User: The target is the C-terminal domain of a bacterial SACSIN-like protein, and the binder is an antibody Fv. How does the starting design sit?

Target: MLDTAIYHCQQAAEKAVKGYLVFCDQEFERTHDIELLVQTAARYAQGFLNWIDVGIKLTPYARIYRYPGYAGEPDSEQVAWALSAAEGLYRFVVSLLPPEIGTE

Starting design: VH: EVQLVQSGAEVKKPGESLKISCKGSGYTFTDSWIGWVRQMPGKGLEWMGVIQLEYSETRYSPSFQGQVTISADKSISTAYLQWSSLKASDTAMYYCARASRRKKNEEDGAFGAVWGKGTTVTVSS VL: QSVLTQPPSASGTPGQRVTISCSGSSSKKRIKLVYWYQQLPGTAPKLFIYRNNKRPSGVPDRFSGSKSGTSASLAISGLRSEDEADYYCAALVPPPNFYVFGTGTKVTVL

The two are predicted to dock like this:
Amino acid sequence: MLDTAIYHCQQAAEKAVKGYLVFCDQEFERTHDIELLVQTAARYAQGFLNWIDVGIKLTPYARIYRYPGYAGEPDSEQVAWALSAAEGLYRFVVSLLPPEIGTE
Amino acid sequence: EVQLVQSGAEVKKPGESLKISCKGSGYTFTDSWIGWVRQMPGKGLEWMGVIQLEYSETRYSPSFQGQVTISADKSISTAYLQWSSLKASDTAMYYCARASRRKKNEEDGAFGAVWGKGTTVTVSS
Amino acid sequence: QSVLTQPPSASGTPGQRVTISCSGSSSKKRIKLVYWYQQLPGTAPKLFIYRNNKRPSGVPDRFSGSKSGTSASLAISGLRSEDEADYYCAALVPPPNFYVFGTGTKVTVL
């Protein structure tokens, strides 16, 4: 349950940043590395520099908790942080899109 | 309804600094972009840049990058356009325009759904 | 630099259909979202078309927009004297995603 939730936080953040790069018609590496994706996006919106630390911290969750038995469950504080961080990054990305695209 | 109220006309000399404002009025605290548009006398519209008010993220037209500064004070829903050193060629009408997220009306999300009335800036010796 | 080119002028008599083209100068840069603005003398522009072909509330249905690849068009059917104004297209062009205005078209009603 908590391992599934934290994995989806990483996936949501990864997809959000990739979605921005697609909007910019930019190529990017096929990766789960959110730090790398955020650094790439920062070339087009400087505000992404504020999300590098979030990217570093979320990236491991692409693997650590993806499969049962890989590691123990994350604690509830770690999941709460990951959820808040992923939502924050998602809202930031949406704020960079033309408002008429994001209103539907 | 939402309106954009721009600061009054300015008469300046070359080399002087200037900061003009565009204040949103209304009760909506939606995610908004405020953009600036120049219109030189007898000429067309030129997009200068935009600021996203919540995050202060800016975008500039390449023609205006480094020439002006766009900023905002989100606590009073105000965007600013600023020159450090005016030139005679800065003589123009300056409009602000808005696009808002999360409004019921789709059209509110379009750039220029709301316009200010403009600020005339005259720069001459 | 990206430029959206419009004819400098267009004219018609009352009741005629007038079309205004809006085209990019580079085939490498696609137009993402197209807008049209009407500007009456001495006033701020007003949004007439957004998202390529949608009309805001209060804009007559005789105004229509279309988009194809790197170009767009505004059509005014049933031309009326109050349609005499300057018309500007604008669009997002990638990358970087910027808004760019067209050169403007003065519509005259004869």
């Amino acid at each position: 349950m908590l391992d599934t939730a934290i994995y989806h936080c990483q996936q949501a953040a990864e997809k959000a940043v990739k979605g921005y790069l697609v909007f910019c018609d930019q190529e990017f590496e096929r990766t789960h590395d959110i730090e790398l994706l955020v650094q790439t996006a920062a070339r087009y919106a400087q505000g992404f520099l504020n999300w590098i630390d979030v990217g570093i911290k979320l990236t491991p969750y692409a693997r650590i908790y993806r499969y049962p038995g890989y590691a123990g469950e994350p604690d509830s504080e770690q999941v709460a942080w990951a959820l808040s961080a992923a939502e924050g990054l998602y809202r930031f990305v949406v704020s960079l899109l033309p408002p008429e695209i994001g209103t539907e | 309804e939402v309106q954009l109220v721009q600061s009054g006309a300015e008469v300046k000399k070359p080399g002087e600094s200037l900061k003009i404002s565009c204040k949103g009025s209304g009760y909506t605290f939606t995610d908004s972009w405020i953009g600036w548009v120049r219109q030189m006398p007898g000429k067309g519209l030129e997009w200068m840049g935009v600021i996203q008010l919540e995050y202060s993220e800016t975008r500039y037209s390449p023609s205006f990058q480094g020439q002006v500064t766009i900023s905002a004070d989100k606590s009073i829903s105000t965007a600013y356009l600023q020159w450090s050193s005016l030139k005679a060629s800065d003589t123009a009408m300056y409009y602000c325009a808005r696009a808002s997220r999360r409004k019921k009306n789709e059209e509110d999300g379009a750039f220029g759904a709301v316009w200010g009335k403009g600020t005339t800036v005259t720069v001459s010796s | 630099q990206s430029v959206l080119t419009q004819p400098p002028s267009a004219s018609g008599t009352p009741g005629q259909r007038v079309t205004i083209s809006c085209s990019g100068s580079s085939s490498k840069k696609r137009i993402k979202l197209v807008y049209w603005y009407q500007q009456l003398p001495g006033t701020a522009p007003k949004l007439f078309i957004y998202r390529n072909n949608k009309r805001p509330s209060g804009v007559p249905d005789r105004f229509s927009g279309s988009k194809s690849g790197t170009s767009a068009s505004l059509a005014i059917s049933g031309l009326r004297s109050e349609d005499e104004a300057d018309y500007y297209c604008a669009a997002l062009v990638p990358p970087p995603n910027f808004y760019v205005f067209g050169t403007g078209t003065k519509v005259t009603v004869l």

Reply: All structures and binding effects here are computed predictions, not measurements. Numbering runs sequentially along each chain. Binder residues are marked heavy or light, and the rest are the target's.

Heavy Trp33 and heavy Arg101 lie against the target's Val94 to Pro99 stretch. Light Leu33 and light Leu92 cover Pro98, light Tyr35 hydrogen-bonds to Glu100, and light Arg30 and light Lys32 form salt bridges with Asp25.

User: What do heavy Trp33Asn and heavy Arg101Lys do?

Reply: The tryptophan hydrogen-bonds to Ser95's backbone and rests on Leu96 and Pro99, while the arginine meets Val94, Pro99 and Thr103. Predicted binding is reduced. Asparagine only grazes the target and lysine keeps just Pro99, so lost packing is the likely cause.

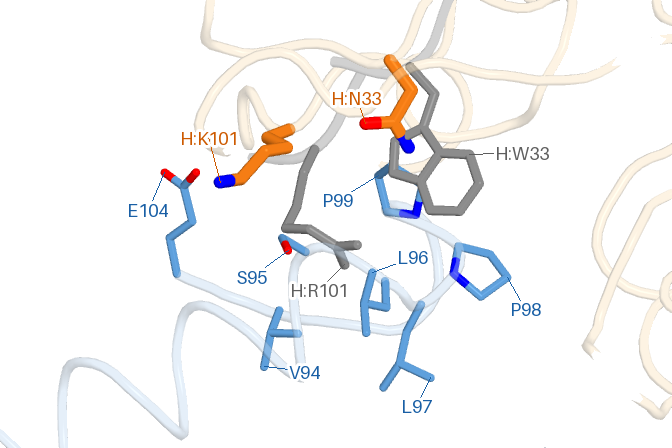
Heavy Trp33Asn and heavy Arg101Lys near target Val94 to Pro99, with old side chains gray, new ones orange and target residues blue. These views use one predicted model apiece and draw its polar contacts as dashes; only those that persist from model to model count as bonds in the text.

User: And heavy Ser100Asp with light Val93Ala?

Reply: The serine brushes Pro99, and the valine has no stable contact. This design is predicted to bind worse. Both replacements make only faint contact, and backbone hydrogen bonds to Ser95 and Glu100 disappear elsewhere, perhaps outweighing some added packing.

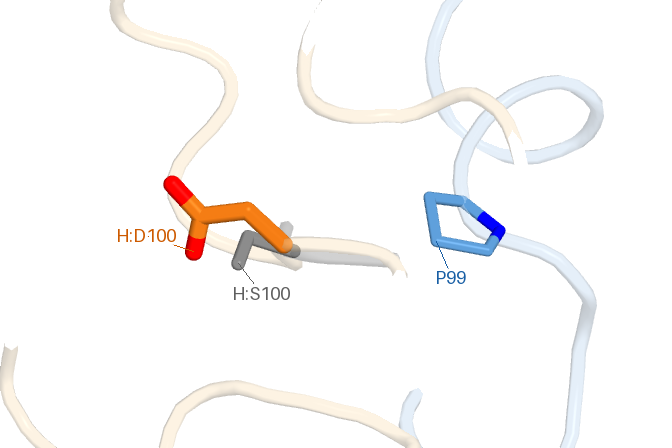
Heavy Ser100Asp beside target Pro99.

User: What about heavy Gly109Pro and light Pro94Glu?

Reply: The glycine's backbone bonds to that of Glu100, and the proline rests against Asp25. The pair is expected to reduce affinity sharply. No reliable pose emerges, though proline cannot donate a backbone hydrogen bond, and glutamate might repel Asp25.

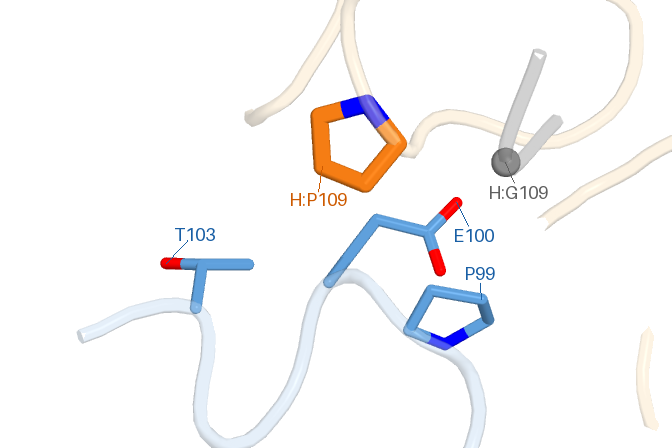
Heavy Gly109Pro near target Pro99, Glu100 and Thr103.

User: Light Val93Leu alone?

Reply: The valine makes no lasting contact. Predicted binding is improved, making this the best design so far. Leucine only skims Phe23, but light Lys32 now packs there, and heavy Trp33 gains Leu97 and Pro98. The benefit may be indirect, through how the loops settle.

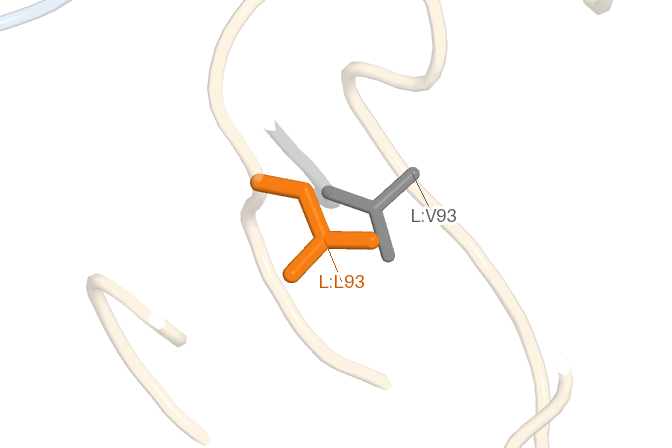
Light Val93Leu, with no target residue close enough to draw.

User: From there, heavy Arg101Asn and heavy Ala110Gly?

Reply: The arginine now hydrogen-bonds to the backbone of Val94, Leu97 and Pro99, and the alanine brushes Glu100. These mutations are expected to reduce affinity. Glycine keeps that faint contact, but asparagine only grazes Pro99, probably too short to reach those backbone groups.

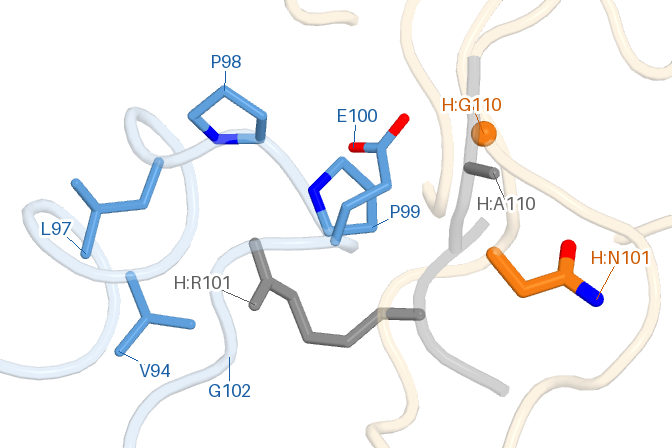
Heavy Arg101Asn and heavy Ala110Gly near target Val94, Leu97, Pro99 and Glu100.

User: How about heavy Arg101Lys, light Lys32Arg and light Pro95Gly?

Reply: Heavy Arg101 holds those same backbone groups. Light Lys32 bonds to the Val22 and Phe23 backbone and pairs with Asp25, while light Pro95 nestles against Phe23, Cys24 and Tyr44. Predicted binding is greatly reduced. The new lysine and glycine scarcely reach the target, and the new arginine turns to Ile101, so both patches probably loosen.

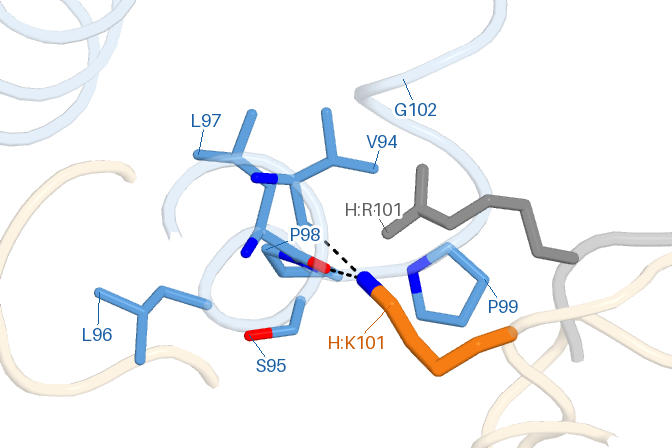
Heavy Arg101Lys beside target Val94 to Pro99.

User: Heavy Arg102Ser, heavy Asn105Ser and light Lys28Asn?

Reply: None of the three engages the target steadily. Predicted binding is essentially unchanged, and they are not kept. The replacements also stay clear, which likely explains the tolerance.

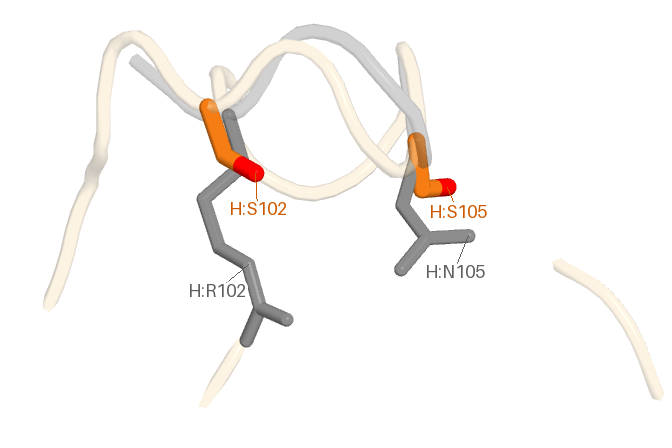
Heavy Arg102Ser and heavy Asn105Ser, with no target residue close enough to draw.

User: What does light Arg30Gly do?

Reply: In the best design so far, this arginine only brushes Asp25. The variant is predicted to bind about as well and is not carried forward. Glycine's backbone hydrogen-bonds to Asp25, suggesting the side chain is dispensable.

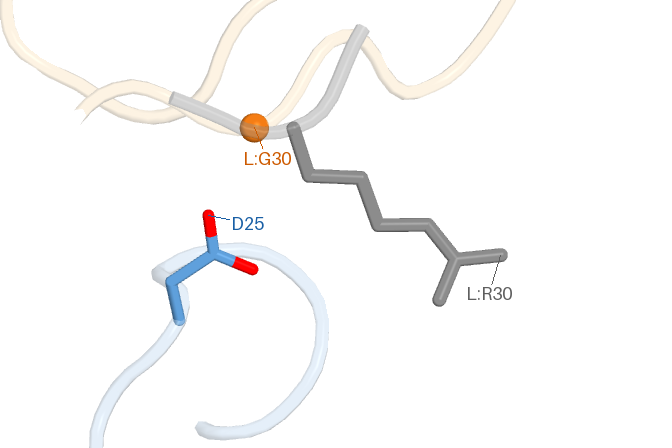
Light Arg30Gly beside target Asp25.

User: And heavy Arg101Leu with light Pro95Ile?

Reply: The arginine bonds to the Val94, Leu97 and Pro99 backbone, and the proline fits against Phe23, Cys24 and Tyr44. This design is predicted to bind far worse. Leucine hardly makes contact, and isoleucine retains only Cys24. Hydrophobic bulk apparently cannot stand in for the original hydrogen bonds and shape.

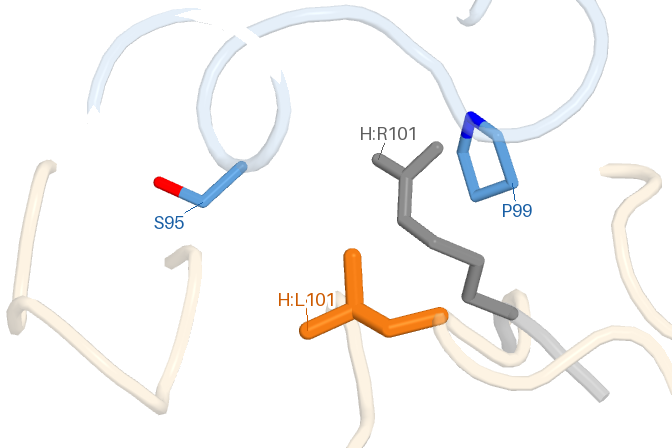
Heavy Arg101Leu near target Ser95 and Pro99, with the old binder laid onto the new pose.

User: Light Tyr50Lys?

Reply: This framework tyrosine lightly touches Glu100. The mutation is expected to reduce affinity. Lysine forms no stable contact despite the nearby acid, and the contacts do not explain the loss.

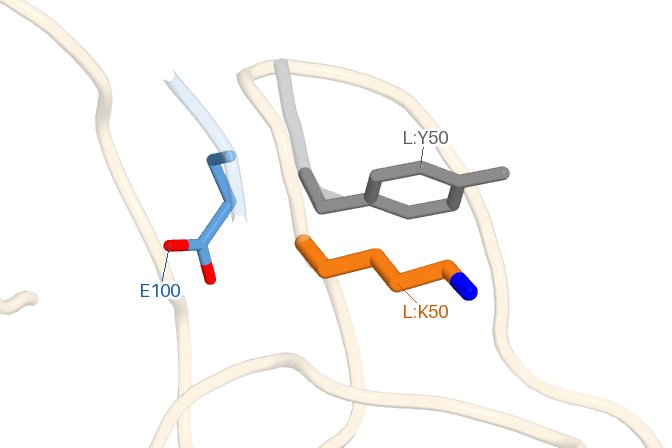
Light Tyr50Lys near target Glu100.

User: What about heavy Gln52Met and heavy Ala99Leu?

Reply: The glutamine lies against Ser95 and the alanine against Pro99. Together the mutations are expected to enhance affinity, and both join the best design so far. Methionine shifts to Leu96, while leucine stays on Pro99. Nonpolar side chains plausibly suit these nonpolar partners, though neither mutation can be credited alone.

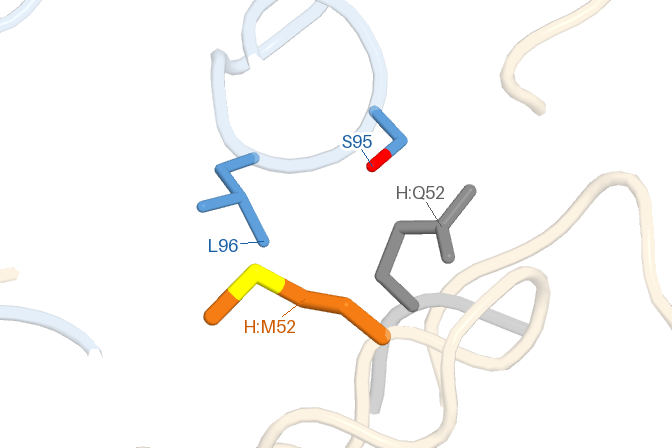
Heavy Gln52Met beside target Ser95 and Leu96.

User: Heavy Glu57Leu, heavy Ser100Met and heavy Gly109Lys?

Reply: The glutamate bonds to Gly47's backbone and leans on Phe92 and Leu96. The serine and glycine skim Pro99, the glycine also Glu100. Predicted binding is much reduced. Leucine keeps the packing without the hydrogen bond, and methionine adds little. Lysine meets Pro99 while heavy Arg101 stops packing there. Either loss could contribute.

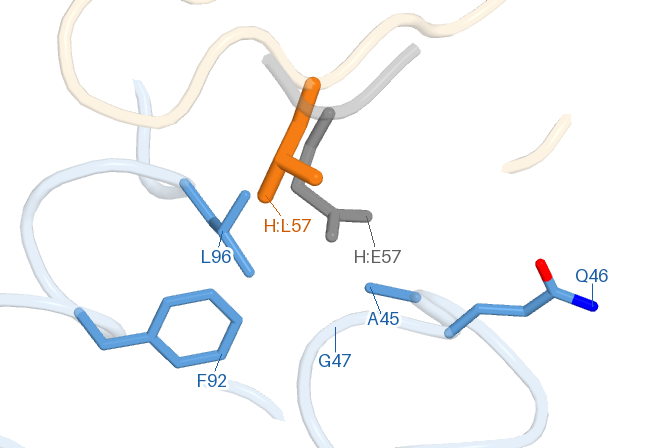
Heavy Glu57Leu near target Gly47, Phe92 and Leu96.

User: And light Pro94Arg with light Pro95Glu?

Reply: Between them, these prolines cover Phe23, Cys24, Asp25 and Tyr44. The design is predicted to bind much worse. Arginine keeps Asp25, glutamate merely grazes Cys24, and light Lys32 loses its Phe23 hydrogen bond and Asp25 salt bridge. The rigid rings probably shape the loop as well as packing.

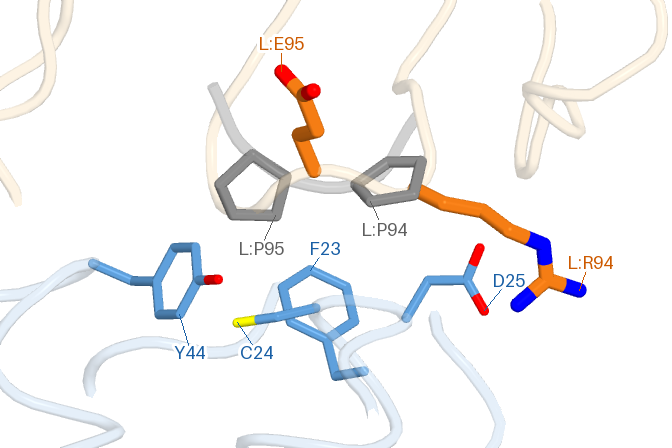
Light Pro94Arg and light Pro95Glu near target Phe23, Cys24, Asp25 and Tyr44.

User: How about heavy Met52Phe, heavy Arg59Ile and light Leu92Gly?

Reply: The methionine touches Leu96, the arginine bonds to Tyr20 and Tyr44's backbone, and the leucine bridges Phe23, Pro98 and Ile101. The set is expected to reduce affinity greatly. With no dependable pose, crowding by phenylalanine or a cavity left by glycine remains a guess.

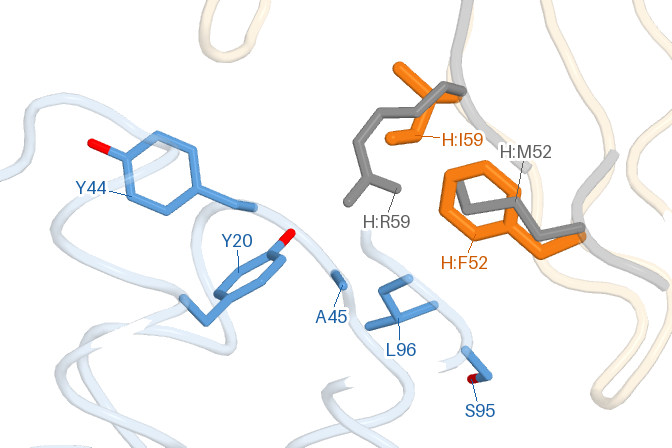
Heavy Met52Phe and heavy Arg59Ile, laid onto the earlier pose, near target Tyr20, Tyr44 and Leu96.

User: Heavy Leu99Pro, light Tyr35Ser and light Arg51Pro?

Reply: The leucine sits on Pro99. The tyrosine and arginine flank Glu100, the tyrosine with a hydrogen bond. Predicted binding is severely reduced. The new pose is too uncertain to read, but prolines may distort the loops, and serine is probably too short for Glu100.

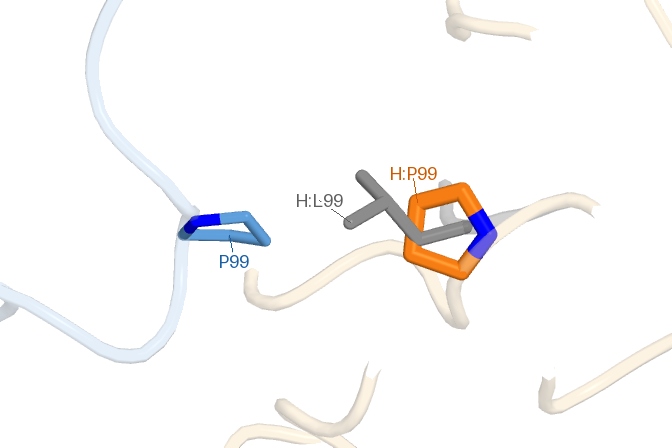
Heavy Leu99Pro, laid onto the earlier pose, beside target Pro99.

User: What about heavy Arg59Asn, heavy Glu106Pro and heavy Gly109Asn?

Reply: The arginine bonds to Tyr20 and Tyr44, the glutamate has no regular partner, and the glycine skims Pro99 and Glu100. This design is predicted to bind better and becomes the best design so far. Heavy Asn59 loses contact, heavy Pro106 brushes Glu100, and heavy Asn109 presses against Pro99 and Glu100. The added packing may help, as may removing an acid near an acidic target patch.

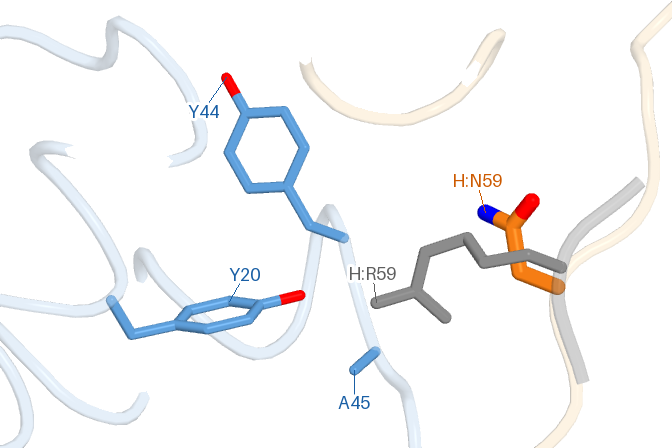
Heavy Arg59Asn near target Tyr20, Tyr44 and Ala45.

User: And heavy Ser100Arg with light Leu92Val?

Reply: The serine grazes Pro99, and the leucine spans Phe23, Pro98 and Ile101. Predicted binding is strongly reduced. Arginine gains no contact, and valine no longer reaches Ile101. Either the shorter reach or the arginine's bulk could be responsible.

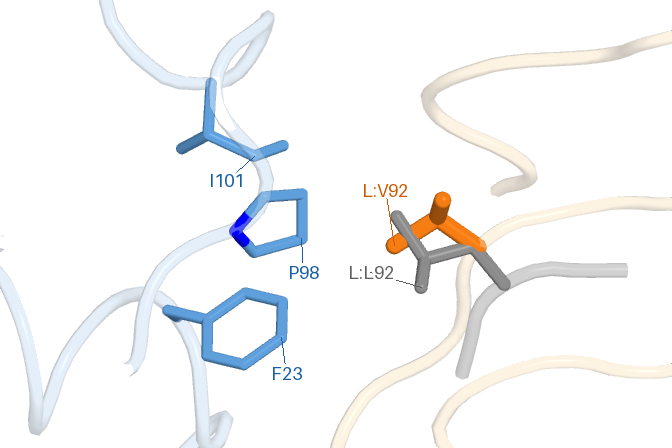
Light Leu92Val near target Phe23, Pro98 and Ile101.

User: Which design is best overall?

Reply: The one combining light Val93Leu with heavy Gln52Met, Arg59Asn, Ala99Leu, Glu106Pro and Gly109Asn. It is predicted to bind far better than the start, with a confidently modelled interface.

Final design: VH: EVQLVQSGAEVKKPGESLKISCKGSGYTFTDSWIGWVRQMPGKGLEWMGVIMLEYSETNYSPSFQGQVTISADKSISTAYLQWSSLKASDTAMYYCARLSRRKKNPEDNAFGAVWGKGTTVTVSS VL: QSVLTQPPSASGTPGQRVTISCSGSSSKKRIKLVYWYQQLPGTAPKLFIYRNNKRPSGVPDRFSGSKSGTSASLAISGLRSEDEADYYCAALLPPPNFYVFGTGTKVTVL

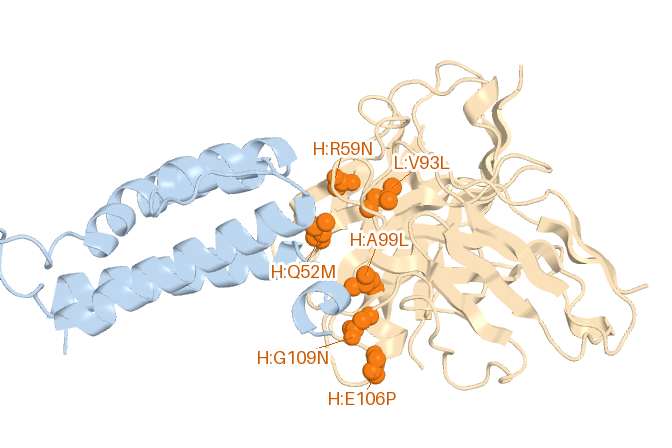
The final complex, with the target pale blue, the binder pale orange and mutated side chains as orange spheres.

User: What does this target want from a binder?

Reply: The predictions favor nonpolar cover over Leu96 to Pro99, supplied by heavy Trp33, heavy Met52 and heavy Leu99, with light Leu92 bridging Phe23, Pro98 and Ile101. They favor hydrogen bonds to the target's backbone from heavy Arg101, heavy Glu57 and light Lys32, which also pairs with Asp25. Light Tyr35 and heavy Asn109 suit Glu100, and the rings of light Pro94 and light Pro95 suit the patch around Cys24.

They disfavor replacing heavy Arg101, shrinking light Leu92, or putting charges in place of those prolines or light Tyr50. Most of this evidence comes from combined mutations, so each position's share remains an inference.